# Mutating a nanobody against a DUF3077 protein

The target is a DUF3077 domain-containing protein from Pseudomonas abietaniphila.

Target sequence: MVTLNEEPFLPSAALDAAEKALKNLRSCISPTQALHTSIAVEDTVKGLKLSGVITDEQAKRLYLLFETTLEIMLRDLAGKEDGPRQFP

Starting nanobody, numbered sequentially along its chain: QVQLVESGGGVVQPGRSLRLSCAASGSLSNILVMGWYRQAPGKQRELVASIIVGLGSTNYADSVKGRFTISRDNSKNTMYLQMNSLKPEDTAVYYCYARKKRDPDSDPLEAVDYWGQGTQVTVSS

Structure prediction before any mutation:
Amino acid sequence: MVTLNEEPFLPSAALDAAEKALKNLRSCISPTQALHTSIAVEDTVKGLKLSGVITDEQAKRLYLLFETTLEIMLRDLAGKEDGPRQFP
Amino acid sequence: QVQLVESGGGVVQPGRSLRLSCAASGSLSNILVMGWYRQAPGKQRELVASIIVGLGSTNYADSVKGRFTISRDNSKNTMYLQMNSLKPEDTAVYYCYARKKRDPDSDPLEAVDYWGQGTQVTVSS
Repeated sequence: MVTLNEEPFLPSAALDAAEKALKNLRSCISPTQALHTSIAVEDTVKGLKLSGVITDEQAKRLYLLFETTLEIMLRDLAGKEDGPRQFP
Repeated sequence: QVQLVESGGGVVQPGRSLRLSCAASGSLSNILVMGWYRQAPGKQRELVASIIVGLGSTNYADSVKGRFTISRDNSKNTMYLQMNSLKPEDTAVYYCYARKKRDPDSDPLEAVDYWGQGTQVTVSS
């Protein structure tokens, strides 16, 4: 993934962890799996911040990337609602 | 900053129904997802049903499709899980779950995943 390499403020250890988290999220095949995986992704960013590897601004940028990725995946992976739906 | 309280659990015979409720309170703006997890003894926690709030779409684990229905009542800040045709395999502690959309001005260490305390469902003859 090259999107994270456009962020000159990420140290290489944070870049590696973020790329792995992004790959894990993007490899999900269902909304259920994506949502469950996103909990671990959130923990990854929190861990990087708590250990002092990234700044507040870097953490906010990673959260935005991961949240946007999750929303796209939930939309793309979501089927229609289970059960009947009426159209006007 | 979000509190979730489950109710409606109990002991029922196979084939019967239960309805779980989850009352949400606190700072309820920007909820992205609400849902139900369950955890049976010795097993990992499993996401069984969810609503993506902005899309309105619902998702279910394969093991409960066609039997469970998730819904919301926005006027009461309450989410429900209607569980029909219950099986012994559905025996678990059921947890209400919510994910907030992160506020860009918030502390990066603030949690966005919120959990209730759980309600026991036991399906036994």

All structures and binding effects described here are computed, not measured at the bench.

## Candidate 1: N59V+R102Y+P108F

N59V+R102Y+P108F is predicted to be severely damaging. In the starting nanobody, CDR2 residue N59 rests against target P31. In CDR3, R102 forms a salt bridge with target E42, while P108 nestles against target D56, A59 and K60. The mutant yields no reliable model of the complex, so blame cannot be divided among the mutations.

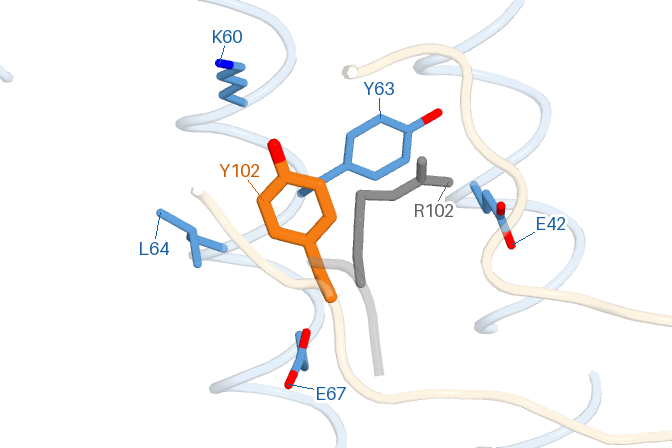
R102Y near target E42, K60, Y63, L64 and E67, with the old side chain in gray, the new in orange and target residues in blue. Each close-up shows one of several predicted models, with close polar atoms joined by dashes; only those that persist from model to model count as bonds in the text.

## Candidate 2: I52Y+D113A

For I52Y+D113A, the predicted effect is highly damaging, and the binding position becomes uncertain. Binder I52, in CDR2, makes a hydrophobic contact with target L74, whereas CDR3 residue D113 only grazes target I39 and E42. Tyrosine may be too bulky beside L74, but its effect cannot be separated from that of the alanine.

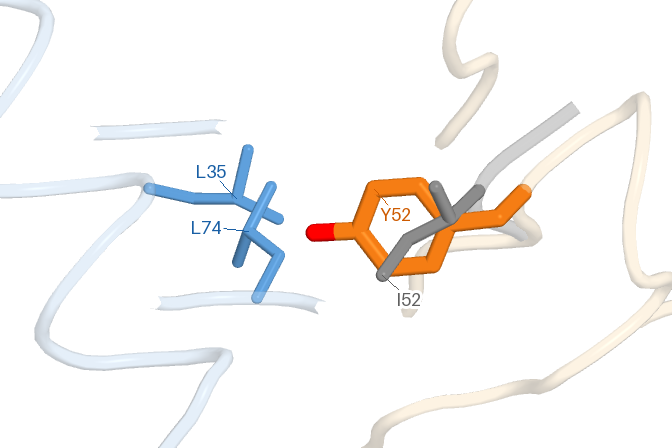
I52Y beside target L35 and L74.

## Candidate 3: P108Y

P108Y is predicted to be tolerated, with little net change. The tyrosine keeps contact with target K60 and reaches L64, giving up proline's contacts with D56 and A59 and its backbone hydrogen bond to Y63. Binder R99 also gains a salt bridge to target E42. Gains and losses appear to balance, and the starting sequence remains the best design so far.

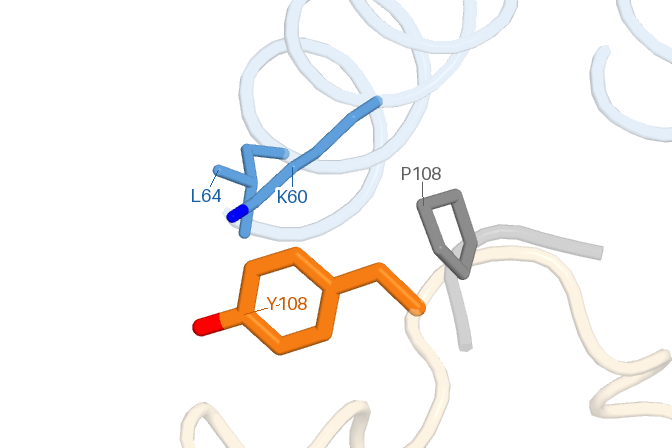
P108Y near target K60 and L64, with the old binder overlaid on the new pose.

## Candidate 4: K101E

K101E is predicted to be severely damaging. The original CDR3 lysine lies against target E67 and pairs with target E71. Glutamate puts a negative charge where it would face both acids, and no dependable complex emerges. Repulsion is a plausible cause, at least with the surrounding loop as it stands.

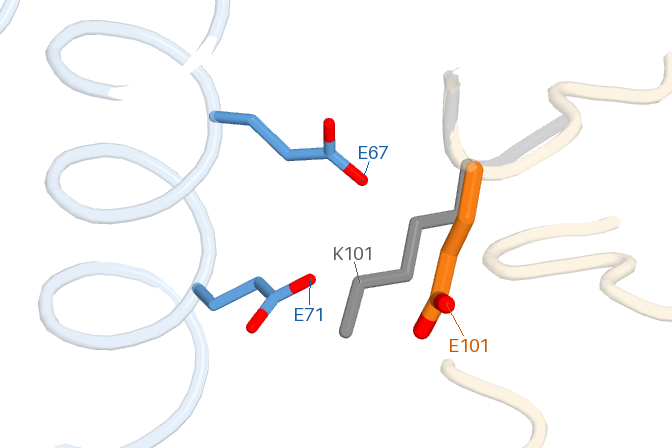
K101E beside target E67 and E71.

## Candidate 5: L109Y

With L109Y, the prediction is a strongly damaging change. Binder L109, in CDR3, sits against target K49 and L50, where leucine can meet both another leucine and the hydrocarbon stem of a lysine. A larger, more rigid ring may not fit, though the mutant cannot be placed reliably enough to tell.

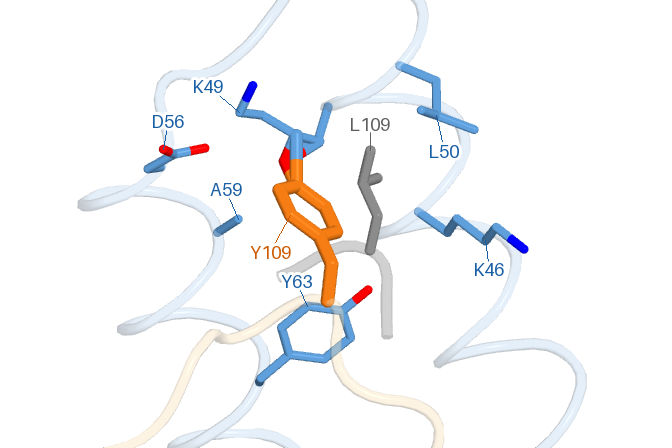
L109Y among target K46, K49, L50, D56, A59 and Y63.

## Candidate 6: V112E

V112E is predicted to be very damaging, leaving no credible binding arrangement. The CDR3 valine offers a small, neutral surface to target E42. Glutamate would bring like charges together, and could also disturb the salt bridge between E42 and binder R102.

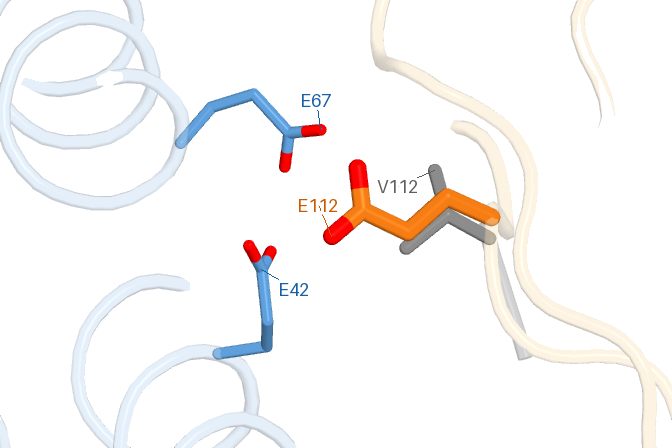
V112E near target E42 and E67.

## Candidate 7: Y97E+P108L+D113S

Together, Y97E+P108L+D113S are predicted to be damaging. Binder Y97, at the base of CDR3, covers target I39, but glutamate finds no lasting partner. L108 keeps only K60 from proline's target contacts, and S113 loses aspartate's faint touch on the target. The hydrogen bond from framework Y37 to target H36 also disappears. Uncovering hydrophobic I39 may contribute, although no mutation is isolated.

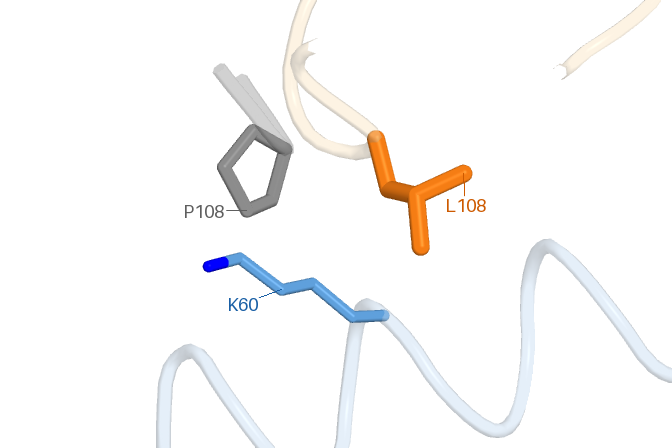
P108L beside target K60, with the old binder overlaid on the new pose.

## Candidate 8: R102Y

On its own, R102Y is predicted to be damaging. Tyrosine spreads across target K60, Y63, L64 and E67, but lacks arginine's salt bridge to E42 and backbone hydrogen bond to E67. Binder Y37 loses its bond to target H36, while binder R99 gains salt bridges to E42 and E67. Broader packing apparently cannot replace arginine's polar interactions in this acidic patch.

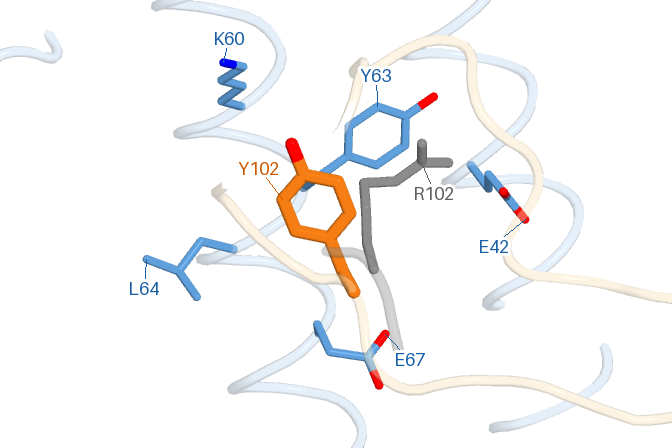
R102Y among target E42, K60, Y63, L64 and E67.

## Candidate 9: N59G

The prediction for N59G is damaging. Removing the binder's side chain gives up the contact with target P31 and leaves only a brush with target T32. Farther away, framework W115 loses target I39. Asparagine may help seat the nanobody, and glycine may also make its backbone too flexible.

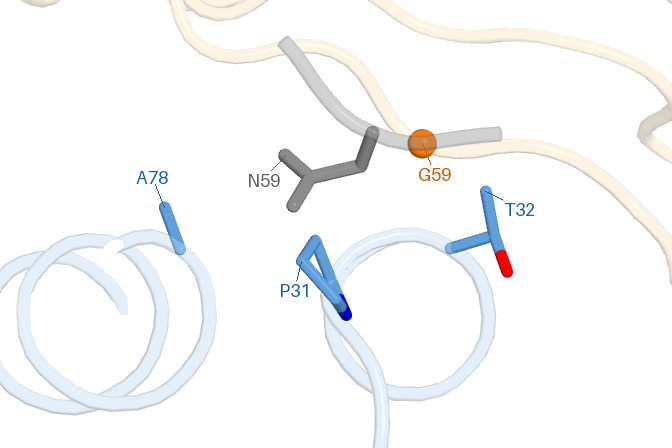
N59G near target P31, T32 and A78.

## Candidate 10: L32R

L32R, in CDR1, is predicted to be damaging. Leucine leans on target E71, and arginine replaces that contact with salt bridges to E67 and E71. However, binder Y37 loses its hydrogen bond to target H36, and binder V112 parts from target E42. The new charge pairs may come at the cost of fit elsewhere.

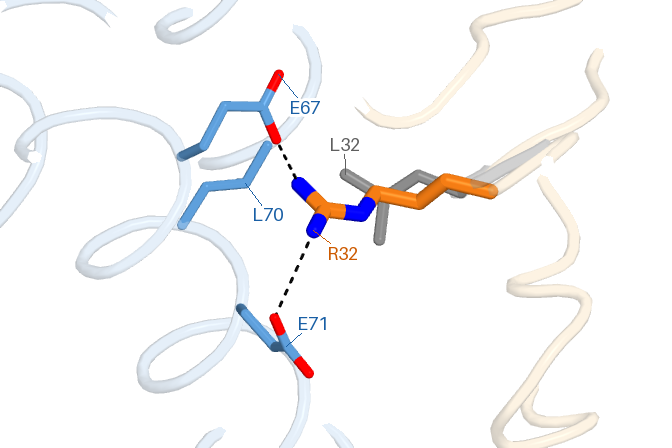
L32R near target E67, L70 and E71.

## Candidate 11: S57P+P108K+L109P

S57P+P108K+L109P is predicted to be severely damaging, with no trustworthy complex. Binder S57, in CDR2, only skims target A78, but P108 and L109 hold CDR3 against target K49, L50, D56, A59 and K60. New prolines could distort either loop, and lysine could be repelled by K60. These possibilities remain unresolved, and the starting sequence is retained.

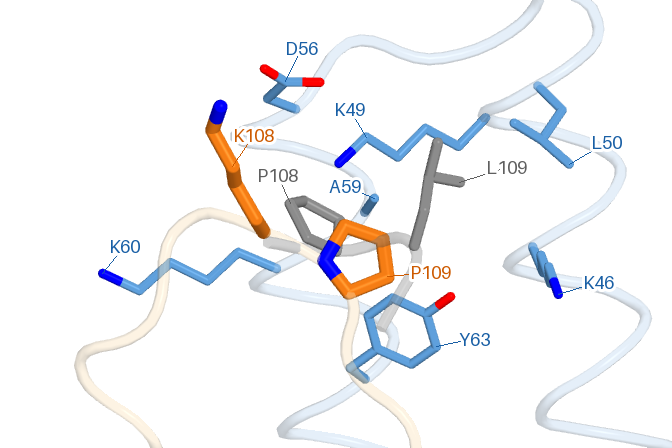
P108K and L109P near target K46, K49, L50, D56, A59, K60 and Y63.

## Candidate 12: K101E+A111P+D113N

K101E+A111P+D113N is predicted to be advantageous and becomes the best design so far. Binder E101 trades a salt bridge for an unfavorable approach to target E71. Position 111 still makes no persistent target contact, and N113 grazes target I39 and E42 as aspartate did. Binder R99, however, exchanges its hydrogen bond to target S38 for salt bridges with E42 and E67.

Since K101E alone fares badly, one or both companions must compensate in the model. Proline may shape the loop, and removing the charge at 113 may free R99 to engage the target.

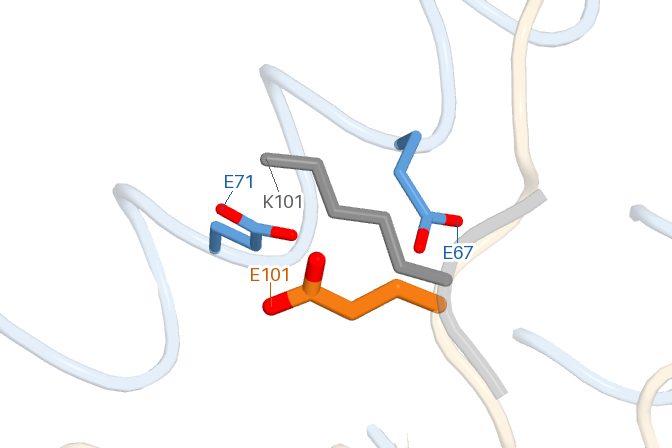
K101E near target E67 and E71.

## Candidate 13: S106M

Added to that design, S106M is predicted to be advantageous and is carried forward. Serine and methionine at this CDR3 position both make only glancing contact with target K60. Binder E101 now rests against target E71, but the contacts do not really explain the gain.

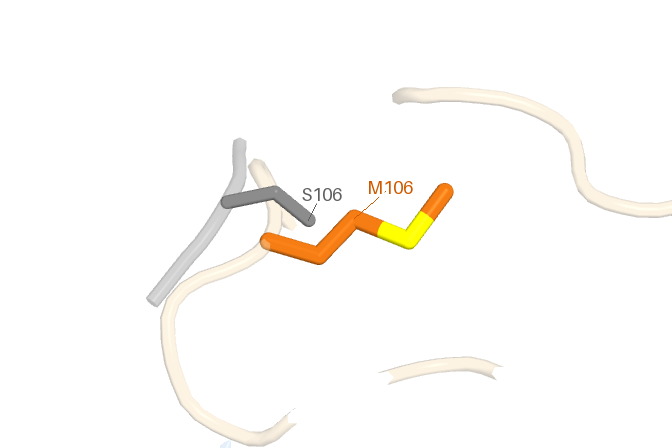
S106M, with no target residue close enough to be drawn.

## Candidate 14: V33I+E101Y

V33I+E101Y is predicted to be highly damaging. In CDR1, isoleucine meets target L35 just as valine does. Binder Y101 keeps contact with target E67 and E71 while removing the like-charge pairing, yet framework Y37 loses both its packing and its hydrogen bond with target H36. Extra bulk at either position may shift the nanobody.

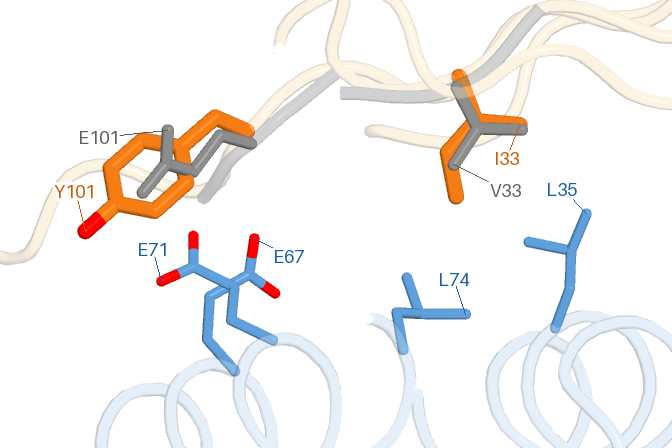
E101Y and V33I near target L35, E67, E71 and L74.

## Candidate 15: T58K+N113H

The pair T58K+N113H has a strongly damaging predicted effect. Binder T58, in CDR2, has no stable target partner, and lysine only brushes target D82. Binder H113 presses more closely on target I39 and E42 than asparagine does, while binder Y37 loses I39. Histidine may crowd this patch, though the lysine could also be responsible.

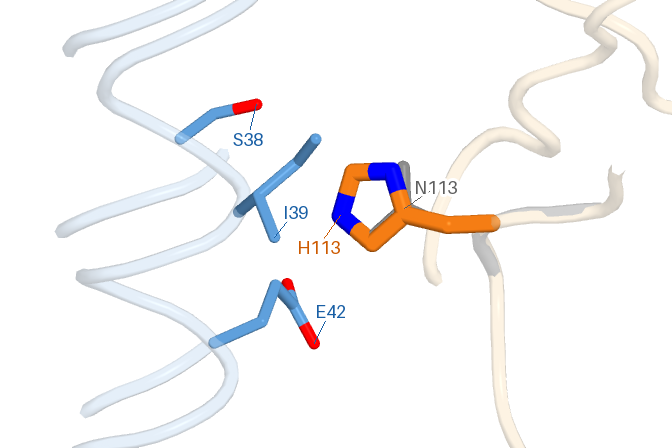
N113H beside target S38, I39 and E42.

## Candidate 16: V33A+T58Y

V33A+T58Y is predicted to be advantageous, making this the best design so far. The smaller binder A33 still touches target L35, and Y58 reaches lightly toward target loop residues Q86 and F87. Binder Y97 gains contact with L35, and binder L55 with target L74 and R75. Alanine may let the surfaces settle closer, but neither mutation can be credited alone.

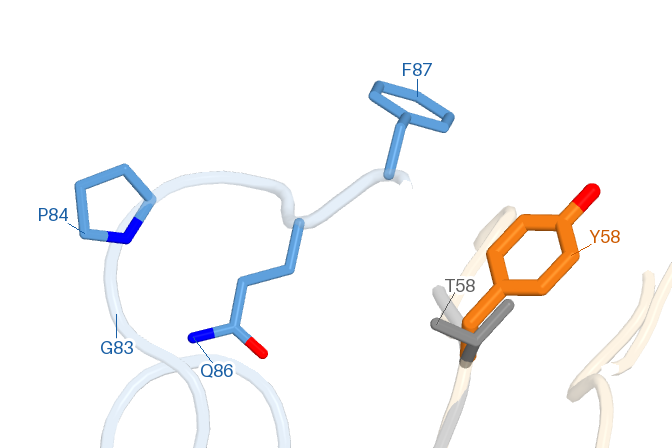
T58Y near target G83, P84, Q86 and F87.

## Candidate 17: L55Q+R99K+R102V

L55Q+R99K+R102V is predicted to be damaging and is not kept. Binder Q55 retains target L74 but loses R75. K99 keeps the salt bridge to target E42 and gains S38 and L70, but gives up L35 and the bridge to E67. V102 lies against target Y63, L64 and E67 without arginine's E42 bridge or backbone hydrogen bond. A thinner charge network is a plausible cause, consistent with R102Y.

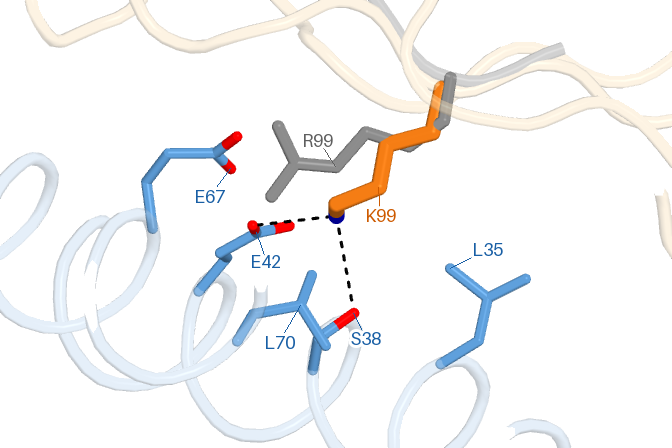
R99K among target L35, S38, E42, E67 and L70.

## The best design

Candidate 16 is best overall, carrying V33A+T58Y+K101E+S106M+A111P+D113N. It is predicted to bind far better than the starting nanobody, and its interface is modelled with confidence.

Final sequence: QVQLVESGGGVVQPGRSLRLSCAASGSLSNILAMGWYRQAPGKQRELVASIIVGLGSYNYADSVKGRFTISRDNSKNTMYLQMNSLKPEDTAVYYCYARKERDPDMDPLEPVNYWGQGTQVTVSS

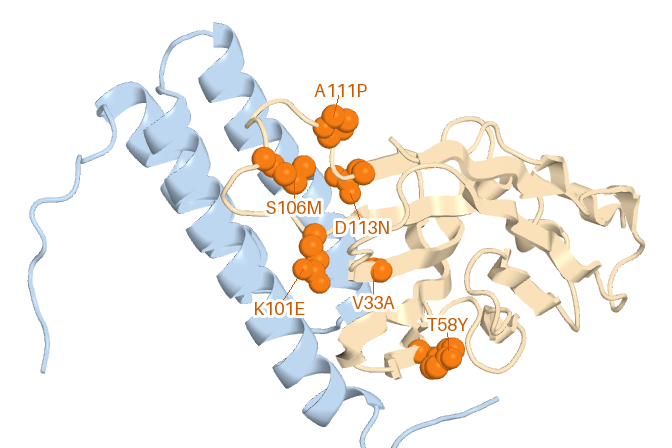
The whole final complex, with the target in pale blue, the binder in pale orange and side chains that differ from the start as orange spheres.

## What this target wants from a binder

The predictions favor hydrophobic and aromatic cover over the target's helices. Binder A33, Y37, L47, Y97 and W115 gather around target L35 and I39, while binder L32, I52 and L55 meet target L74. The hydrogen bond from binder Y37 to target H36 appears worth protecting, since every candidate seen to lose it fares worse.

At target E42 and E67, the models favor arginines at binder positions 99 and 102, with a neutral valine at 112. Along the binder's edges, they favor keeping N59 against target P31 and L109 against target K49 and L50. Binder position 108 accepts proline or tyrosine, and methionine is preferred to serine at 106.

The changes to avoid, by these predictions, are an acid at binder 112, tyrosine at 102 or 109, glycine at 59 and arginine at 32. Added bulk at 33, 52 or 113 is suspect, though seen only in combinations. Glutamate at 101 is favored only in a loop that also carries P111 and N113, so those mutations are best kept together.